Student: The target is a carrier domain-containing protein from Streptomycetaceae: MTTPTSTARILRGALAQAAGADPDTLPEDGHLEHDLGIDSLALHELVVGLEQQLTVTVPDEEVGRLATVADLRDLLARLGHPTGTDPE

The starting binder is a nanobody: QVQLQESGGGLVQAGGSLRLSCTYSGQSISYYHMGWFRQAPGKERETVATIGKESGYTQYADAVKGRFTISRDNAKDTVYLEMNSLKPEDTAVYYCASFHRGGGGLVILNWGQGTQVTVSS

Here is the predicted structure of the unmutated complex.
């Protein structure tokens, strides 16, 4: 069972891994490709990792709609894993 | 109420050392990147050093690199700036701040009140 705080940390770690960057250097929000440097392949790998860690399934059509970090947060919340209201 | 409180400022001779402390009341610093900033008379506030919340990644202004060290103690909700080999050019009011990173730079969430550091020649 994950909490909003632990889900936020899981997402931050997955974003850092997909970006190939230290998590402390990433923007809190922004465009996945333009701002974080996460291309289409890295995004699919990021989603697979989240599916495993959170025990969720993300439909392929949902992956194709993901453009921003906020889109990922919204998706996870819809799948029962909100990240909470506290700033990161 | 969330407040940052600095301490440790003062008057010191060039070549000397000071240690600044900043305590975050009412909330854990573990949620935030933290930093020290400074403002000399007639100048804009500038970043001195930052420390990250996840890995503790640090960054320093070129002017202080090798002389200043930022650290954090999350158990005490305190961030430190150890200042060595001080120069008259380091004279400023030093501010602690909590922040997040935005797409275009640092997004300051809270400022401390500041502590004066004066380095005499």

Where do they meet?

Tutor: Around the target's acidic stretch from Asp22 to Glu28, where a short helix holding Asp24 runs into a loop. Numbering is sequential along each chain, not an antibody scheme. All structures and mutation effects here are computed, not measured.

Student: The binder's Lys53, in CDR2, forms a salt bridge with target Glu28 and a backbone hydrogen bond with Asp24. How does Lys53 to Arg compare?

Tutor: It probably matches the starting design, which remains the running best. Arginine keeps both contacts and packs against target Arg12. That proximity of like charges may offset a new salt bridge between binder Glu54 and Arg12.

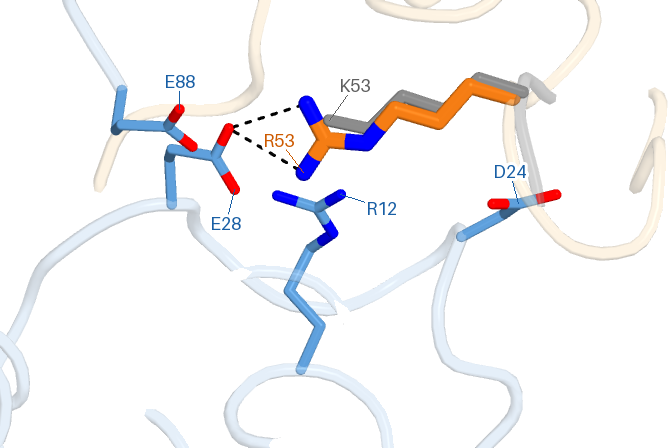
Lys53 to Arg near target Arg12, Asp24 and Glu28, with the old side chain gray, the new one orange and target residues blue. The close-ups each come from a single predicted structure, whose polar contacts are dashed; only those that persist from model to model count as bonds in the text.

Student: Binder Glu54 rests against target Pro23 and Asp24. In CDR3, Gly103 grazes Pro27 and Leu109 has no steady contact. Do Glu54 to Trp, Gly103 to Pro and Leu109 to Phe together reduce affinity?

Tutor: No, predicted affinity rises greatly, and this becomes the running best. Trp54 lies against target Ala8, Arg9, Arg12, Pro23 and Glu28, hydrogen bonding to Glu28 and, through backbone, to Arg9 and Asp24. Pro103 meets Asp35, while Phe109 brushes Glu88. The broad indole plausibly covers surface that glutamate cannot, but this mutant alone cannot apportion the credit.

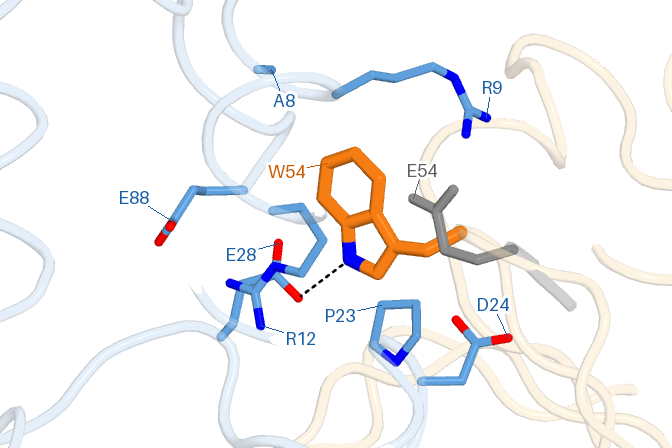
Glu54 to Trp among target Ala8, Arg9, Arg12, Pro23 and Glu28.

Student: In the binder's CDR1, Tyr32 skims target Pro87 and His33 leans on Asp24. CDR3's Arg101 contacts Asp24, Thr25 and Glu28. Could Tyr32 to Arg, His33 to Gly and Arg101 to Met boost binding?

Tutor: No, predicted binding falls sharply, with no reliable pose. Losing the histidine ring against Asp24 may matter, but any of the three could be responsible.

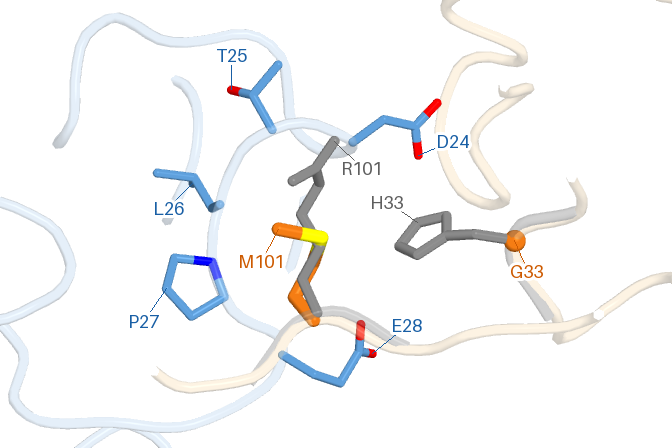
Arg101 to Met and His33 to Gly, overlaid on the earlier pose near target Asp24 through Glu28.

Student: What happens with just Arg101 to His? That arginine packs against target Thr25 and hydrogen bonds to the backbone at Asp24 and Glu28.

Tutor: Predicted binding gets weaker. Histidine keeps all those contacts, so they do not explain the decline.

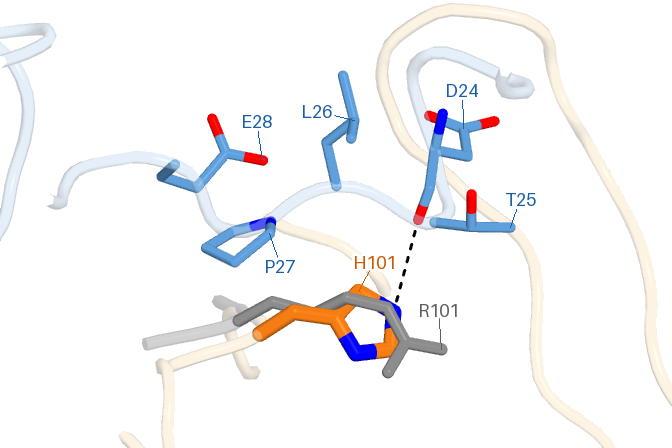
Arg101 to His beside target Asp24, Thr25 and Glu28.

Student: Binder Ser55 hydrogen bonds to target Asp22 and Asp24. How does Ser55 to Gly compare with the running best?

Tutor: It probably performs about equally, and the serine stays. However, the pose changes, with Gly55 making a backbone hydrogen bond to target Asp74. The tie therefore does not show that the hydroxyl is dispensable at the original site.

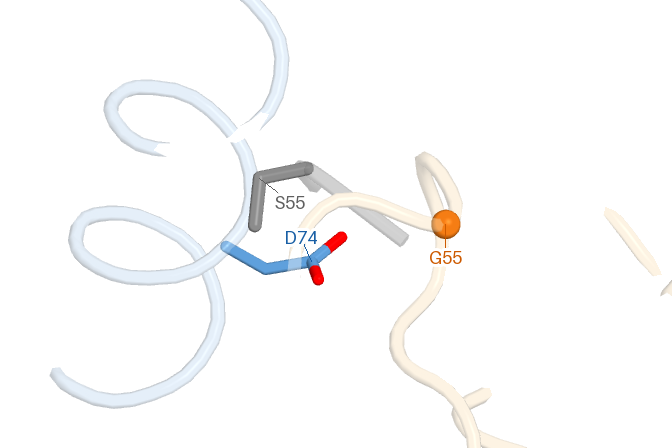
Ser55 to Gly near target Asp74, with the old binder overlaid on the new pose.

Student: Binder Tyr32 has only that light touch on target Pro87. Does Tyr32 to Ser reduce affinity?

Tutor: No, predicted affinity seems steady, and the running best is unchanged. Serine makes no lasting contact, suggesting that the ring contributes little.

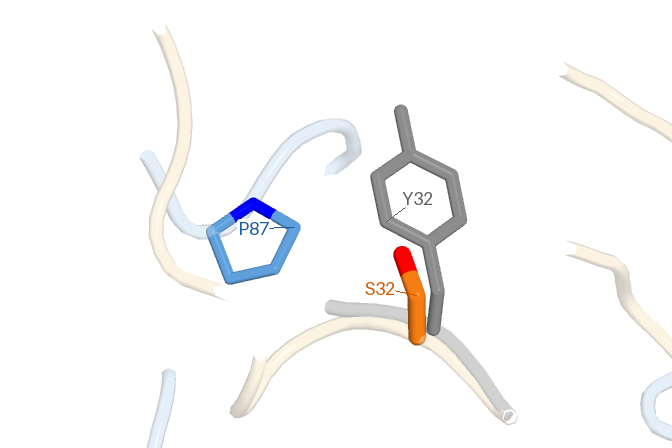
Tyr32 to Ser near target Pro87.

Student: Binder Lys53 now pairs with target Glu28 and Asp86, Trp54 covers the patch around Arg9, and Pro103 meets Asp35. Could Lys53 to Arg, Trp54 to Ser and Pro103 to Gly strengthen binding?

Tutor: No, binding is likely far weaker, and the binder cannot be placed with confidence. Serine is probably too small to replace the indole, though the other mutations may contribute.

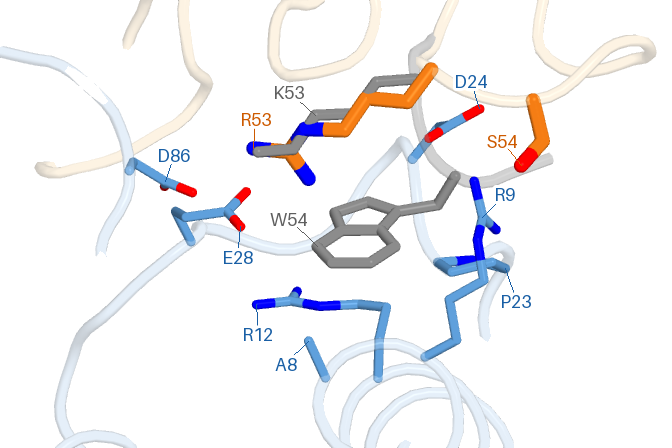
Trp54 to Ser and Lys53 to Arg, overlaid on the earlier pose near target Arg9, Arg12, Glu28 and Asp86.

Student: Besides Trp54 on its patch, the binder has Gly56 in a backbone hydrogen bond with target Asp24, and His100 grazing Glu28 and Asp86. What happens with Trp54 to Asp, Gly56 to Lys and His100 to Asp?

Tutor: Predicted binding gets much weaker, and no convincing pose emerges. Two new carboxylates near Glu28 could repel it, and the indole is gone too, but these effects cannot be separated.

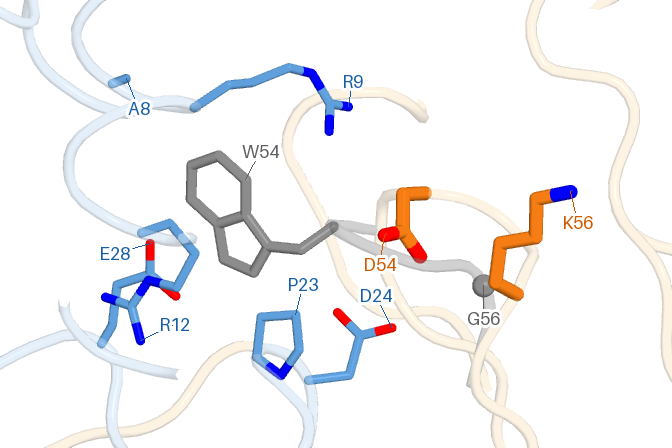
Trp54 to Asp and Gly56 to Lys, overlaid on the earlier pose near target Arg12, Asp24 and Glu28.

Student: How does Trp54 to Ala fare alone, given the binder tryptophan's reach across target Ala8, Arg9, Arg12, Pro23 and Glu28?

Tutor: It probably underperforms the running best by a wide margin. Alanine retains only the Pro23 packing and the backbone bond to Asp24. This isolates the indole's contribution, which likely comes from broad coverage and its hydrogen bond to Glu28.

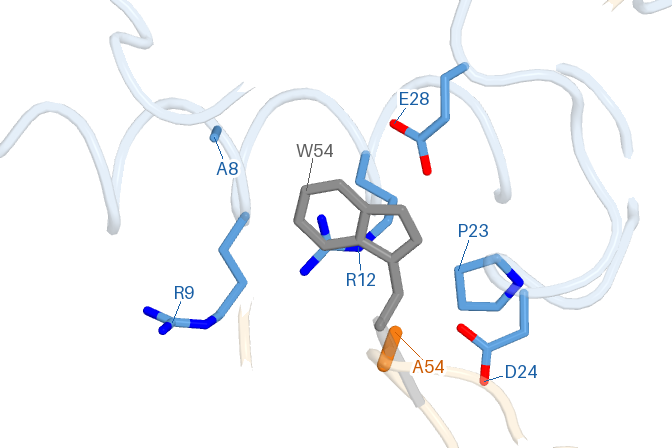
Trp54 to Ala beside target Ala8, Arg9, Arg12, Pro23 and Glu28.

Student: Back to binder Ser55, which bonds to target Asp22 and Asp24. Does Ser55 to Lys lower affinity?

Tutor: Yes, predicted affinity drops steeply, leaving no dependable pose. A positive charge looks attractive beside two aspartates, but lysine is probably too long to sit where the short hydroxyl does.

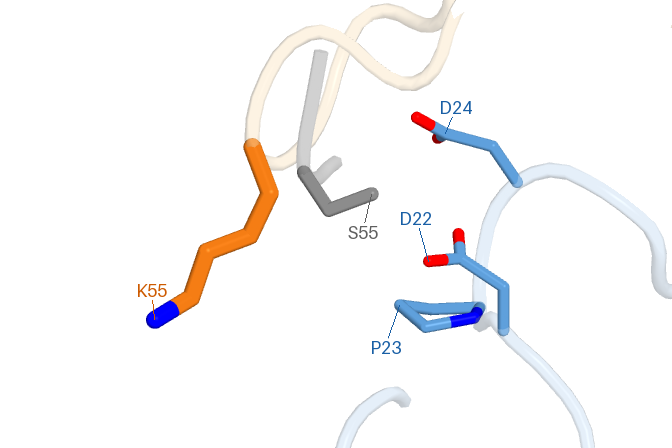
Ser55 to Lys, overlaid on the earlier pose near target Asp22, Pro23 and Asp24.

Student: Binder Gln27 brushes target Pro87, Gly52 just reaches Asp24, and Ser55 holds both aspartates. Could Gln27 to Ile, Gly52 to Leu and Ser55 to Thr improve binding?

Tutor: No, they likely weaken it greatly, and the placement is uncertain. Threonine keeps a hydroxyl, but its methyl or the leucine might crowd CDR2 around Asp24. Neither is tested alone.

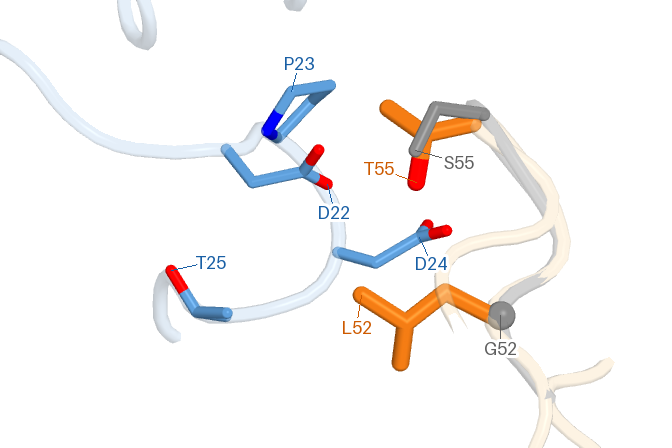
Ser55 to Thr and Gly52 to Leu, overlaid on the earlier pose near target Asp22 through Thr25.

Student: What about Gly52 to Arg, Ser55 to Gly and Pro103 to Gln? The first two binder positions adjoin target Asp24, and the proline rests on Asp35.

Tutor: Predicted binding is much poorer, with no trustworthy pose. Gly55 alone is tolerated, albeit in another pose, so suspicion falls on bulk at 52, loss of the rigid proline, or the combination.

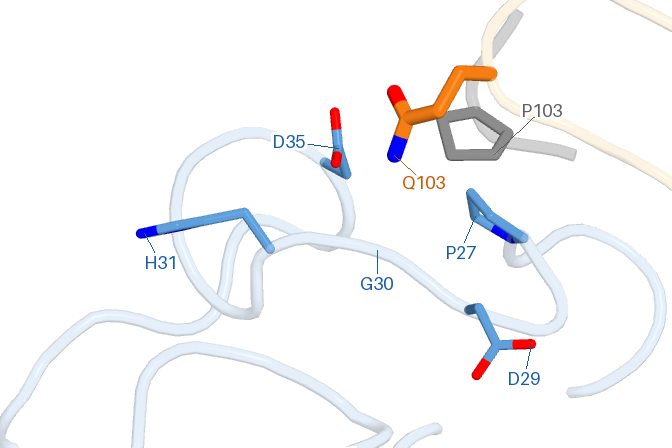
Pro103 to Gln, overlaid on the earlier pose near target Pro27, Asp29 and Asp35.

Student: Binder Tyr31 lies against target Pro87, while Gly52 and Ser55 sit by Asp24. How do Tyr31 to Leu, Gly52 to Phe and Ser55 to Tyr compare with the running best?

Tutor: They probably fall far short, and no pose is credible. Two added rings may overfill the space around Asp24, though losing Tyr31 could also count.

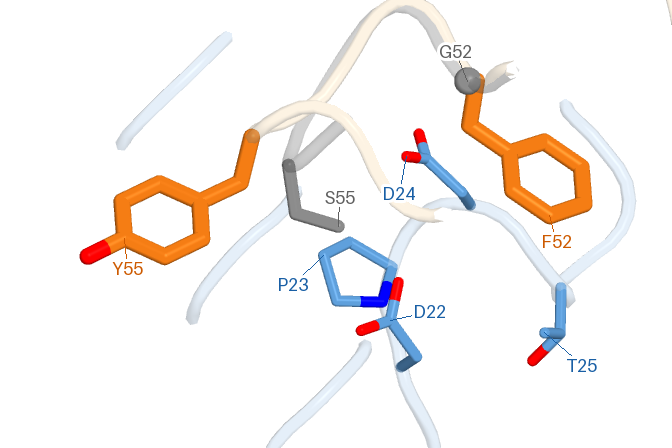
Ser55 to Tyr and Gly52 to Phe, overlaid on the earlier pose near target Asp22 through Thr25.

Student: Does Ser55 to Trp alone reduce affinity, replacing the binder hydroxyl that bonds to target Asp22 and Asp24?

Tutor: Yes, predicted affinity plunges, again without a reliable pose. As with lysine, size is the likely problem. The ring that suits position 54 apparently has no room next door.

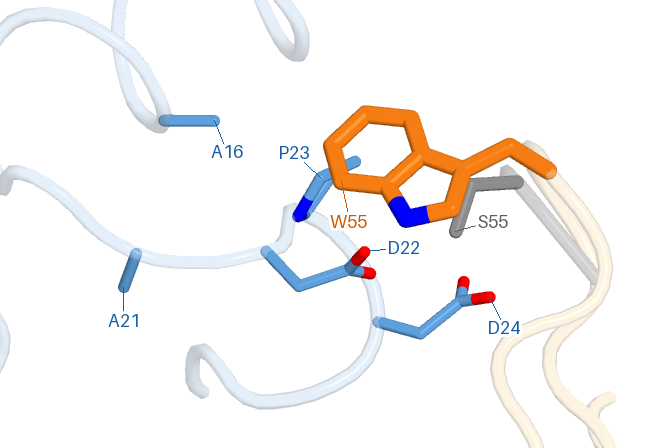
Ser55 to Trp, overlaid on the earlier pose near target Ala21, Asp22 and Asp24.

Student: In the running best, binder Lys53 has salt bridges to target Glu28 and Asp86, plus backbone bonds to Arg9 and Asp24. Could Lys53 to Arg boost binding here?

Tutor: Yes, it likely does, and this becomes the running best. Arginine keeps only the Glu28 and Asp24 interactions, so the contacts do not explain the gain. The same mutation is neutral in the starting design, which suggests its value depends on the surrounding residues, perhaps Trp54.

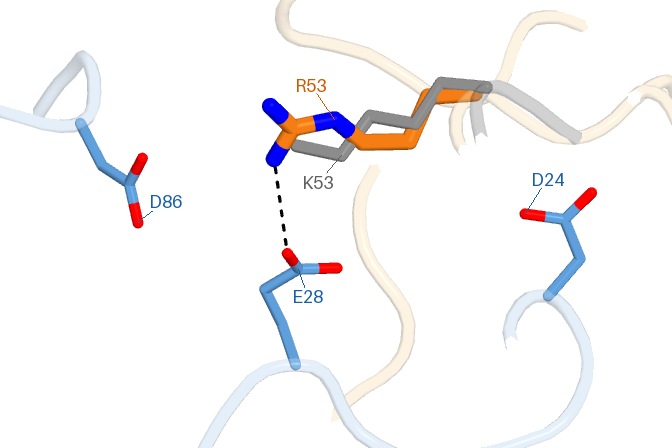
Lys53 to Arg near target Asp24, Glu28 and Asp86.

Student: Binder Arg101 still touches target Thr25 and bonds to the backbone at Asp24 and Glu28. What happens with Arg101 to Leu?

Tutor: Predicted binding improves, making this the running best. Leucine packs against Thr25 and Leu26 and keeps the backbone-to-backbone bond with Glu28, while binder His33 now bonds to the Asp24 backbone. A branched, nonpolar side chain may fit here better than arginine or histidine. The methionine mutant carries other mutations, including loss of His33, so it cannot settle that question.

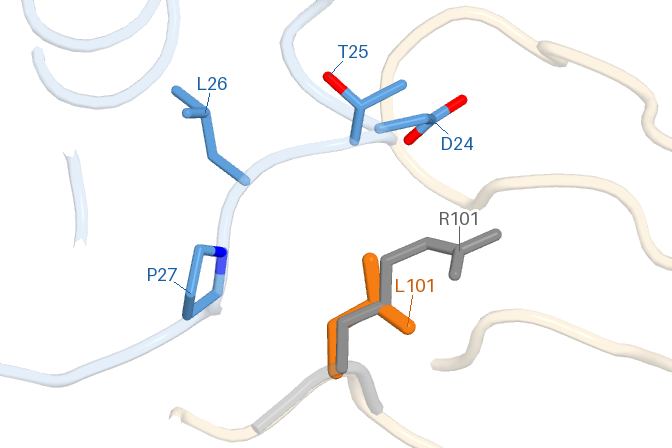
Arg101 to Leu beside target Asp24, Thr25 and Leu26.

Student: Which design is best overall?

Tutor: The one carrying Lys53 to Arg, Glu54 to Trp, Arg101 to Leu, Gly103 to Pro and Leu109 to Phe: QVQLQESGGGLVQAGGSLRLSCTYSGQSISYYHMGWFRQAPGKERETVATIGRWSGYTQYADAVKGRFTISRDNAKDTVYLEMNSLKPEDTAVYYCASFHLGPGGLVIFNWGQGTQVTVSS

It is predicted to bind far better than the starting design, with moderate confidence in the interface.

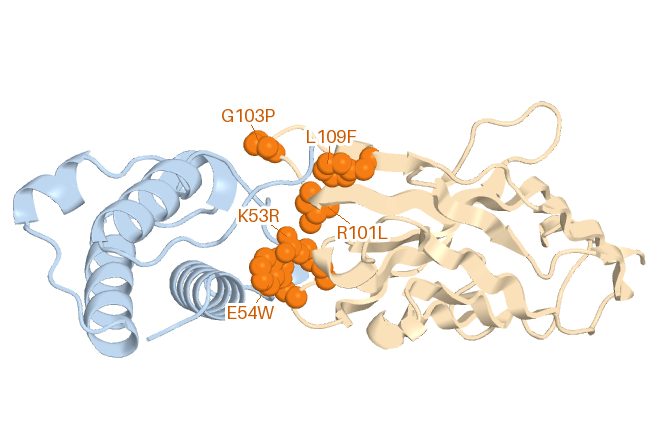
The whole final complex, with the target pale blue, the binder pale orange and the changed side chains as orange spheres.

Student: So what does this target want from a binder?

Tutor: The predictions favor a CDR2 that surrounds target Asp24 with hydrogen bonds from binder positions 53 through 57. They favor tryptophan at 54 across the Arg9, Arg12 and Pro23 patch, arginine beside it pairing with Glu28, and a small serine at 55 for Asp22 and Asp24. In CDR3, they favor leucine at 101 against Thr25 and Leu26, with binder His33 bonding to Asp24 nearby. Pro103 and Phe109 come along, but their separate contributions are unknown.

They argue against shrinking 54, putting long or bulky side chains at 55, and histidine at 101. Bulk at 52 and an acid at 100 also look risky, though that evidence comes only from combined mutations.